# Designing a nanobody against type IV pilus assembly protein PilZ

Target, PilZ from Gammaproteobacteria: MGLPRGAGIINLPIKDKTTLYASYMPFIKGGAIFVPTPRQYKLGEEVFVVLTLPDDAERIPLTGKVVWVNHRSQGQRPAGFGLQLVGEQGDIARRKIEAQLGGSLQSDKPTYTL

Starting nanobody, numbered sequentially along the chain: QVQLQESGGGLVQAGGSLRLSCATSTHLSSDYSMAWFRQAPGKEREFVAVLWGDDGRTDYANSVKNRFTISRDNAKNTVYLQMNSLKPEDTAVYYCAAFNLPPRGLIIGSLSNWGQGTQVTVSS

Here is the predicted structure of the unmutated complex.
């Protein structure tokens, strides 16, 4: 058992609306954003994500907890975790994401999660 | 790995000021971003301020805008958080963090550890 590690800061630059659609989890209360990674995370683990959205240079520092885990890549669902969008920064992110997705929020095309 | 030590907290009356310091274990590279977070009792840790390493811009949580200023002194390997017009709602343990942002498409955990933080208590 090694020394305890603090929470890492994860860079998540989402460059296009197709990836944004696949990453967004509107079925989670307040919304969540999926972070693809081969590193394993546990439900409830605290994480810090710097989110950048398509066509928007503003970085959104997000803090919160893991609320979803894909343990391994399967089909178009990569390994990774979902970060719930909470608090002031989470609300900013959710509003910006939903504004960009617009009608795509109602799409039934596959995502990284559901 | 960057080691970080917060200091400068204390008890202060509402309306008062404090300056927090974050000493780093190595020279502050202009490529490192520096950030402050806080955690009030019974609440989750929340973002306060960031000084982005790549372009030097700053961003603040809305609750602290125009009251708090983040800055760095590269000669002293120190990052500061100047806190003015303090409110009881600012009572928390404050933590600093240092990190690099990797190239597009990579996820890199910062090697910064959450330290002990520095307690700020704002009395009414």
């Amino acid at each position: 058992m090694g020394l305890p590690r603090g929470a890492g800061i994860i860079n998540l630059p989402i460059k296009d609306k197709t990836t944004l659609y696949a990453s967004y989890m509107p079925f989670i209360k307040g919304g969540a954003i999926f972070v693809p990674t081969p590193r394993q995370y546990k439900l409830g683990e605290e994480v810090f994500v710097v989110l950048t959205l398509p066509d928007d240079a503003e970085r959104i520092p997000l803090t919160g907890k893991v609320v979803w885990v894909n343990h391994r890549s399967q089909g178009q669902r990569p390994a990774g975790f979902g970060l719930q969008l909470v608090g002031e920064q989470g609300d900013i992110a959710r509003r910006k994401i939903e504004a960009q997705l617009g009608g795509s929020l109602q799409s039934d095309k596959p995502t990284y999660t559901l | 790995q960057v080691q970080l030590q917060e200091s400068g907290g204390g008890l202060v009356q509402a309306g008062g000021s404090l300056r927090l310091s974050c000493a780093t274990s190595t020279h502050l590279s202009s490529d490192y971003s520096m950030a402050w977070f806080r955690q009030a009792p019974g609440k989750e840790r929340e973002f306060v301020a960031v000084l982005w390493g790549d372009d030097g811009r700053t961003d603040y949580a809305n609750s602290v805008k125009n009251r708090f200023t983040i800055s760095r002194d590269n000669a002293k390997n120190t990052v500061y958080l100047q806190m003015n017009s303090l409110k009881p709602e600012d009572t928390a343990v404050y933590y600093c963090a240092a990190f690099n942002l990797p190239p597009r498409g990579l996820i890199i955990g910062s090697l910064s550890n959450w330290g002990q933080g520095t307690q700020v208590t704002v009395s009414s």

The structures and binding effects described here all came from computer prediction, and none was measured at the bench.

## CDR3 and the target's N-terminal strand

The first candidate combined W52K, I107L, S110M and N113Y. The binder's Trp52 had rested on target Val50 and Arg59, Ile107 had leaned on target Thr37, and Ser110 had shared a backbone hydrogen bond with target Ile9. Asn113 had no lasting contact. Upon these swaps, the complex was predicted to form far less readily. No reliable pose emerged, so I couldn't pin the loss on any one swap, and the starting design stayed the running best.

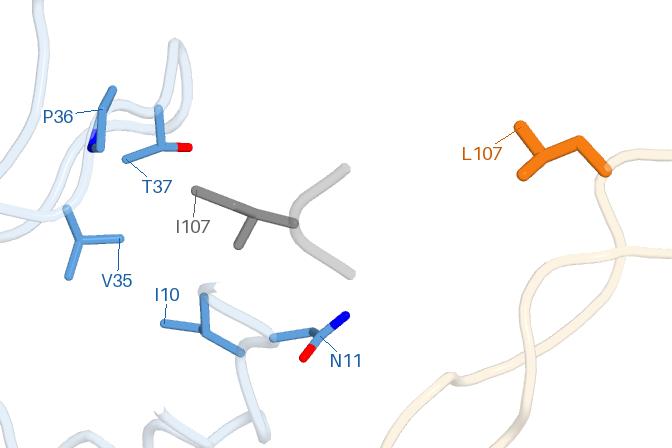
I107L laid onto the earlier pose near target Ile10, Pro36 and Thr37, with the old side chain gray, the new one orange and the target blue. In every panel, a dashed line is a polar contact in that particular model; a bond that most other predictions lack is treated as absent in the text.

Next came N100Y and S112L. The binder's Asn100 had no consistent partner, and Ser112 only grazed target Ala7. Here's my read on the pair: probably a gain in predicted affinity. Leu112 settled against target Phe48, while Tyr100 found no steady contact. The pose shifted, adding a salt bridge from binder Asp55 to target Arg59 but losing the Ser110 backbone bond and the bridge from binder Glu44 to target Lys65. Covering an aromatic ring with leucine plausibly helped, though neither swap was tried alone. Both were carried forward.

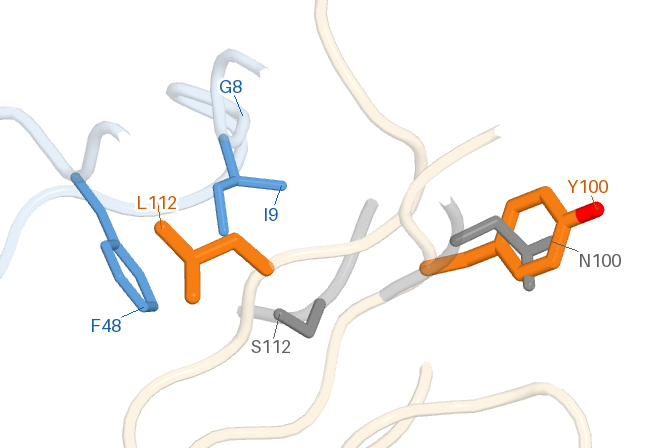
S112L and N100Y, with target Gly8, Ile9 and Phe48.

L106T, I107Y, I108Y and G109E then rewrote the middle of CDR3. In the running best, Leu106 lay against target Leu12 and Pro36, and Ile108 against target Arg39. Ile107 skimmed target Ile9 through Asn11, and Gly109 brushed Ile9. Predicted binding, given these swaps, rose.

In another shifted pose, Thr106 and Tyr108 made backbone hydrogen bonds with target Asn11. Tyr107 covered target Ile10 and Leu12 and bonded to the backbone of Pro36. Glu109 lay along target Ile10 and Arg39 and hydrogen-bonded to Thr37 and Tyr41. The Ser110 backbone bond also returned. The loop seemed to pair more fully with the target's strand, and all four swaps joined the running best.

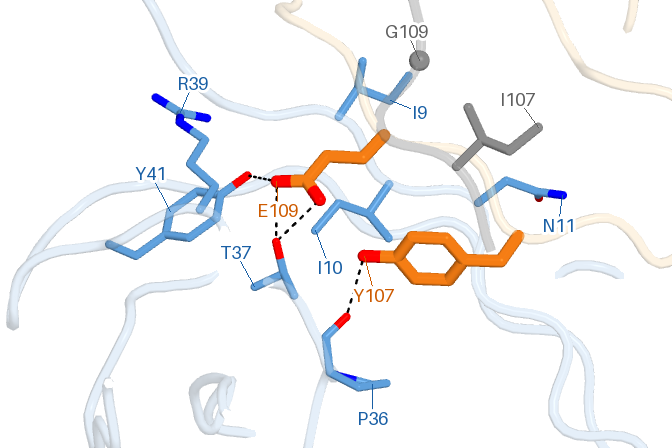
I107Y and G109E, with target Ile10, Pro36, Thr37, Arg39 and Tyr41.

S110G came alone, at the binder serine whose backbone paired with target Ile9. Upon this swap, the modelled complex formed more readily. Gly110 kept the same bond, so the contacts didn't explain the gain. Glycine may have relieved crowding or allowed a more comfortable backbone shape. This candidate became the running best.

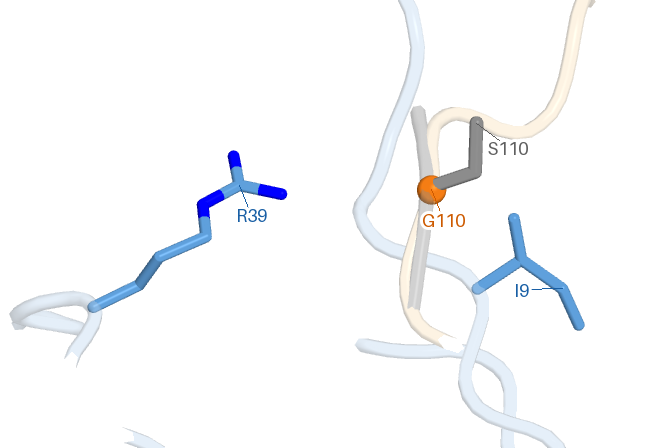
S110G, with target Ile9 and Arg39.

## The CDR loops around target Ile9, Asn11 and Arg59

Another candidate carried W52Y, F99W, L101K and Y108S. Binder Trp52 had contacted target Val50 and Arg59, Phe99 had sat on Ile9 and Phe48, Leu101 had touched Arg59, and Tyr108 had paired with the Asn11 backbone. My read on this set: probably a large loss in predicted affinity. Tyr52, Trp99 and Ser108 kept their partners, but Lys101 had none, and the salt bridge from binder Arg45 to target Glu46 disappeared. Putting a lysine where leucine had met an arginine could have caused repulsion, though the other swaps clouded the case.

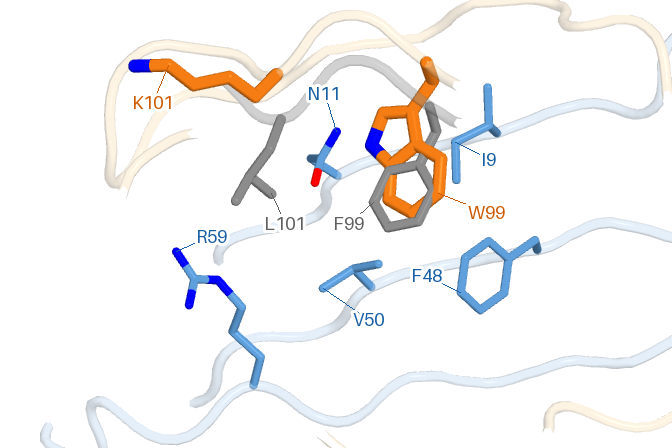
F99W and L101K, with target Ile9, Phe48, Val50 and Arg59.

G110R replaced the binder glycine that was backbone-bonded to target Ile9. With this swap, computed binding dropped sharply. The bond survived, but arginine gained no side-chain contact, and binder Pro102 came off target Asn11. Since glycine had also beaten serine, I suspected the site disfavored side chains generally. Positive charge near target Arg39 may have added to the cost.

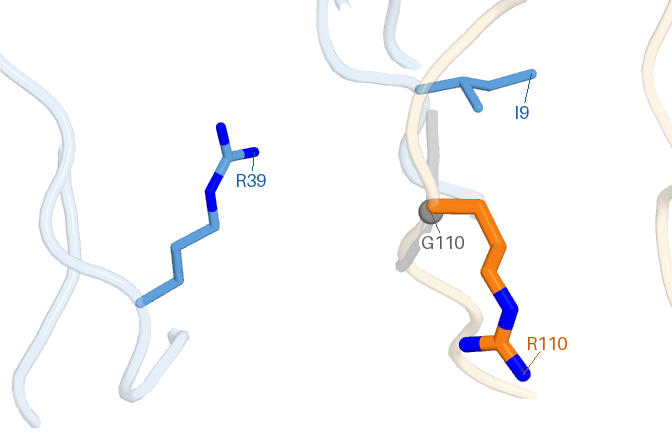
G110R, with target Ile9 and Arg39.

F99Y, G105R, T106S and Y108D went in together. Binder Phe99 had touched target Ile9 and Phe48, Gly105 had a backbone hydrogen bond to target Lys15, and Thr106 and Tyr108 had backbone bonds with Asn11. Upon these swaps, the predicted complex formed much less readily. Ser106 and Asp108 preserved the Asn11 bonds, but Tyr99 lost Phe48, and Arg105 traded the Lys15 bond for contact with target Thr52. Either change might have mattered, and evidently the Asn11 pairing wasn't enough by itself.

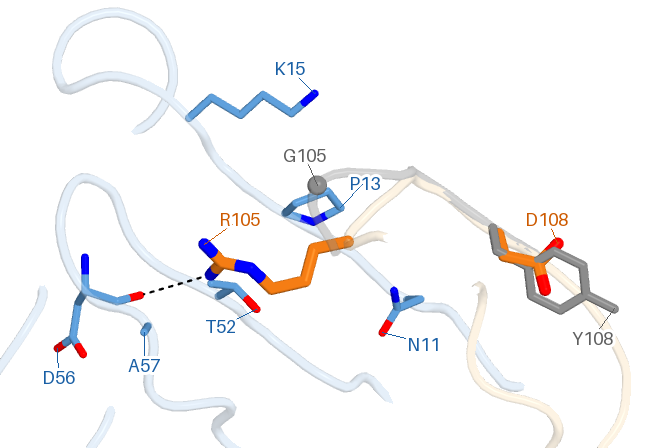
G105R and Y108D, with target Asn11, Lys15 and Thr52.

## CDR3 beside target Thr37, Arg39 and Tyr41

E109G removed the binder side chain that lay on target Ile10 and Arg39 and hydrogen-bonded to Thr37 and Tyr41. Here's my read on it: probably a large loss in modelled affinity. Gly109 made only a backbone bond with target Ile9, the pose moved, and binder Arg104 lost its bond to the backbone of target Ala57. The glutamate had apparently been helping to hold the loop in place.

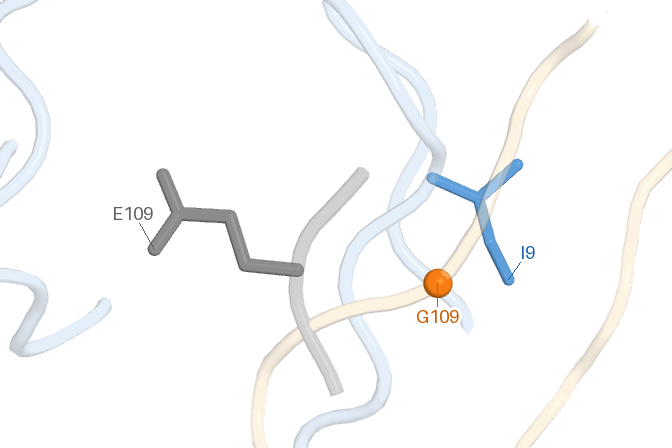
E109G, with the old binder laid onto the new pose and target Ile9 drawn.

L101V and E109D each shortened a side chain. Binder Leu101 had rested on target Arg59, while Glu109 had spanned target Ile10, Thr37, Arg39 and Tyr41. Given this pair, predicted binding fell. Val101 only grazed target Asn11 and Arg59. Asp109 kept Ile10 and Thr37 and formed a salt bridge with Arg39, but missed Tyr41. Shorter reach at either position could have outweighed the new bridge.

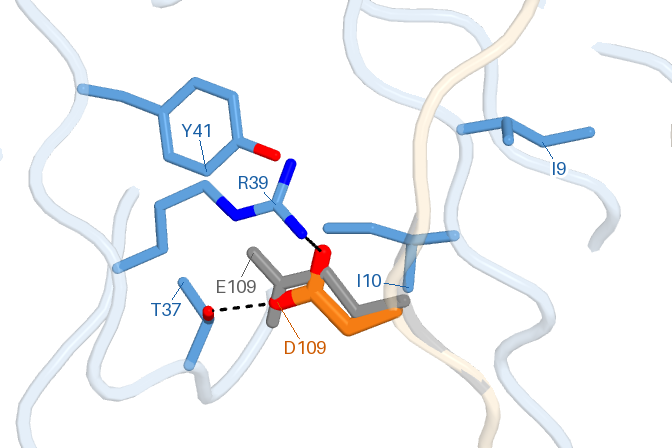
E109D, with target Ile10, Thr37, Arg39 and Tyr41.

E109L put a hydrocarbon side chain in place of the same binder glutamate, the partner of target Thr37 and Tyr41. Upon this swap, the complex was computed to form far less readily. Leu109 still lay against target Ile10 and Arg39, but the hydrogen bonds were gone. That suggested filling the space was insufficient, and that glutamate's polar tip mattered.

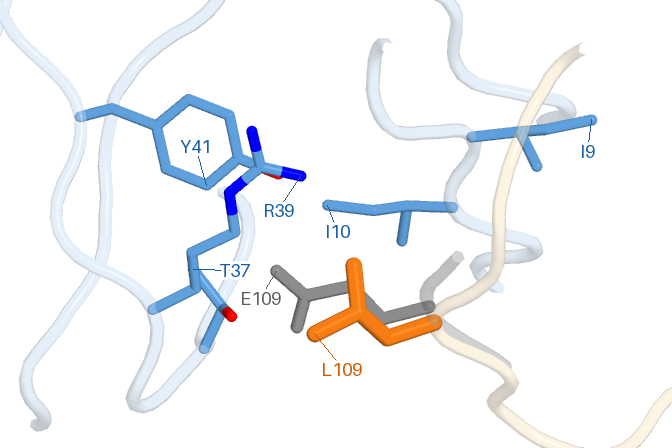
E109L, with target Ile10, Thr37, Arg39 and Tyr41.

## Target Arg59 and the strand edge

D54T changed the CDR2 aspartate that formed a salt bridge with target Arg59. My read here: probably a loss in predicted affinity. Thr54 hardly reached the arginine, and binder Leu101 moved from it to target Val50. Binder Asp55 picked up a bridge to Arg59, which apparently didn't make up the difference.

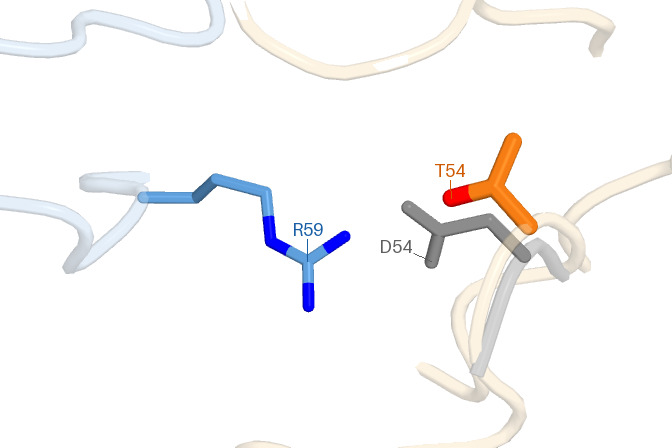
D54T, with target Arg59.

G110I placed a branched, uncharged side chain on the binder residue paired with the backbone of target Ile9. Modelled binding, given this swap, dropped steeply. As with arginine, the backbone bond persisted while binder Pro102 lost target Asn11. Charge couldn't be the explanation this time, which pointed toward limited room or a backbone shape that suited glycine.

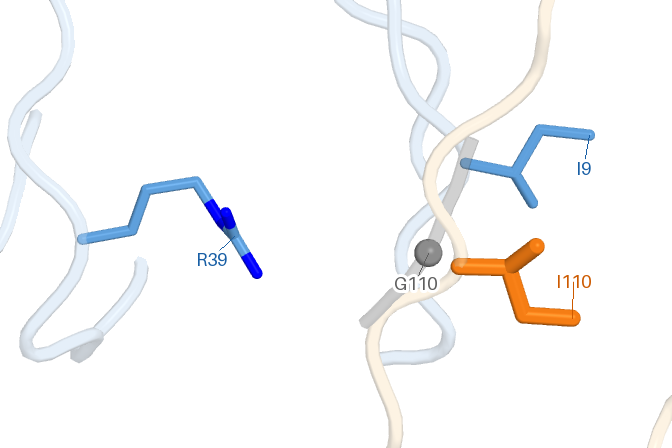
G110I, with target Ile9 and Arg39.

E109T was paired with L112I. Binder Glu109 had engaged target Ile10, Thr37, Arg39 and Tyr41, and Leu112 had covered target Ile9 and Phe48 while backbone-bonding with Ala7. Upon these swaps, the predicted complex formed less readily. Thr109 only brushed target Ile9 and Ile10. Ile112 touched target Ala7, Gly8 and Phe48, but gave up Ile9 and the backbone bond. Either swap could have contributed, and the contacts didn't show why this cost less than glycine or leucine at 109.

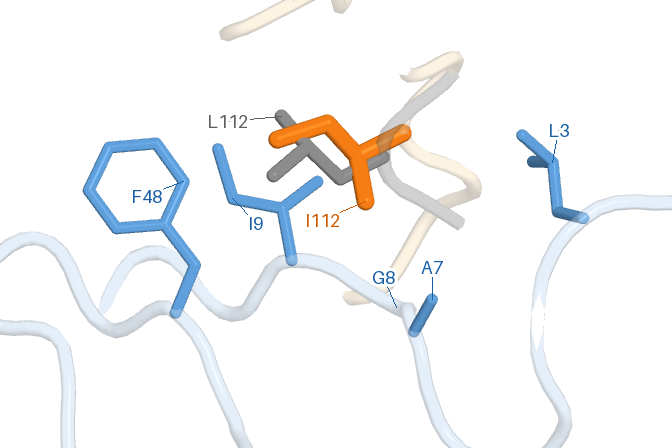
L112I, with target Ala7, Gly8, Ile9 and Phe48.

D54N kept the shape of the binder aspartate bridging to target Arg59 but removed its charge. Here's my read on that: probably a loss in computed affinity. Asn54 held no stable contact, and once again binder Asp55 took the arginine while Leu101 left it. Together with threonine, this argued that the negative charge at 54 was what counted.

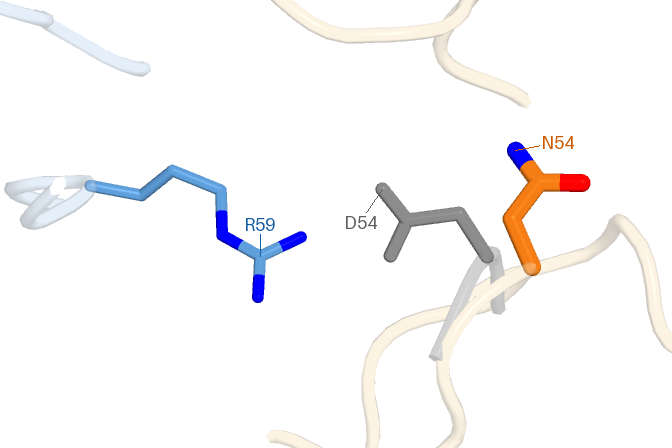
D54N, with target Arg59.

## CDR3's outer contacts and hydrophobic base

L101M, P102S, R104I and Y107I formed another candidate. Binder Leu101 had touched target Arg59, and Pro102 target Asn11. Arg104 had bonded to the backbone of target Ala57, despite sitting near the like charge of Arg59. Tyr107 had covered target Ile10 and Leu12 and bonded to the Pro36 backbone. With these swaps, predicted binding fell a long way.

Met101 made only glancing contacts, Ser102 hydrogen-bonded to Asn11, and Ile104 had no steady partner. Ile107 touched Leu12 and Pro36 but lost Ile10 and the hydrogen bond. Any relief from charge repulsion seemed outweighed by lost contacts, or perhaps by losing proline's stiffness.

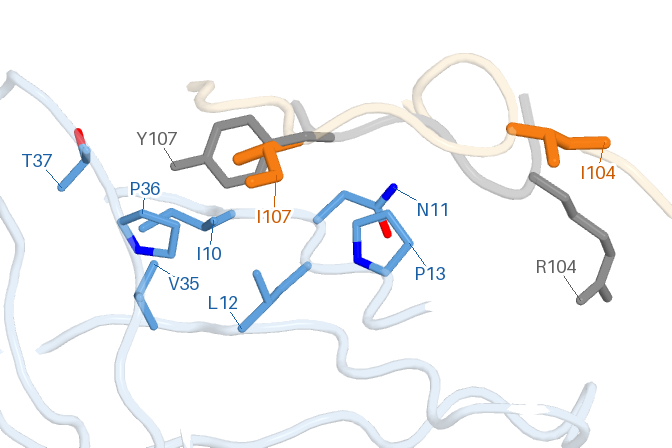
Y107I and R104I, with target Ile10, Leu12 and Pro36.

F99L and Y108H altered two binder aromatics. Phe99 had sat on target Ile9 and Phe48, and Tyr108 had paired with the backbone of target Asn11. Upon these swaps, the modelled complex formed much less readily. Both new residues kept those partners, though binder Leu101 lost target Arg59 and Pro102 lost Asn11. The direct contacts didn't account for so large a drop, but the original rings may have supported the loop's shape.

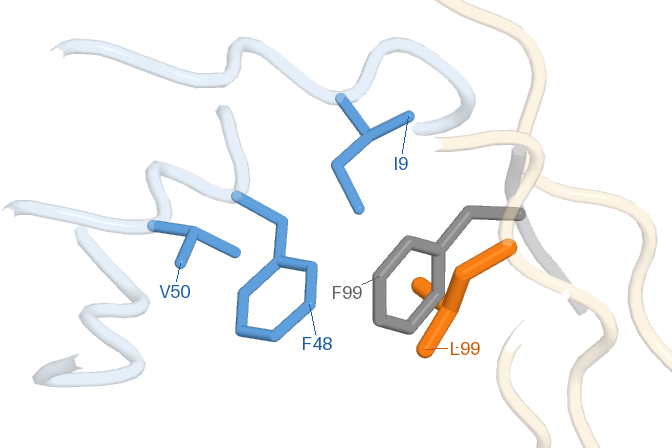
F99L, with target Ile9, Phe48 and Val50.

## The whole interface

The overall best was the fourth candidate, carrying N100Y, L106T, I107Y, I108Y, G109E, S110G and S112L. It was predicted to bind far better than the start, with a confidently modelled interface.

Its sequence: QVQLQESGGGLVQAGGSLRLSCATSTHLSSDYSMAWFRQAPGKEREFVAVLWGDDGRTDYANSVKNRFTISRDNAKNTVYLQMNSLKPEDTAVYYCAAFYLPPRGTYYEGLLNWGQGTQVTVSS

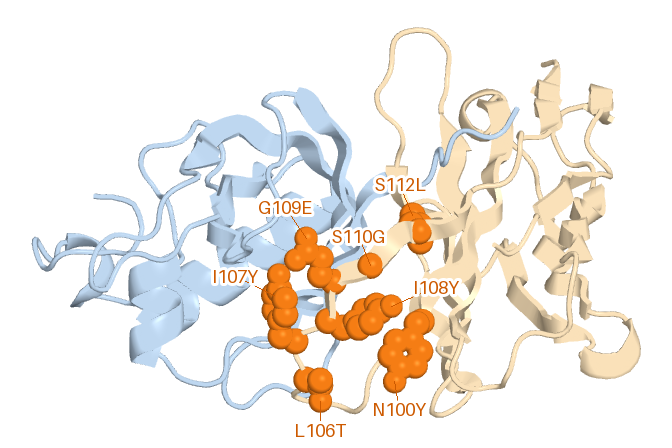
The final complex, with the target pale blue, the binder pale orange and the side chains that differ from the start as orange spheres.

The predictions favored a CDR3 that ran along the target's N-terminal strand, with binder positions 106, 108, 110 and 112 making backbone bonds to target Asn11, Ile9 and Ala7. Single swaps gave the clearest preferences: glycine at 110, glutamate at 109 to reach target Thr37 and Tyr41, and negatively charged aspartate at 54 for target Arg59.

The favored design also put binder Phe99 and Leu112 on target Ile9 and Phe48, Tyr107 on Ile10 and Leu12, and Trp52 on Val50 and Arg59, and it kept Leu101 and Tyr108. These changed only in groups, so their individual worth was less certain. The framework was never varied, but it supplied salt bridges from Glu44 and Arg45 to target Lys65 and Glu46.

The predictions argued against any bulk at 110, a shortened or purely hydrophobic side chain at 109, and a neutral residue at 54. Keeping the backbone bonds was not enough, since several candidates held them and still lost much of their predicted affinity.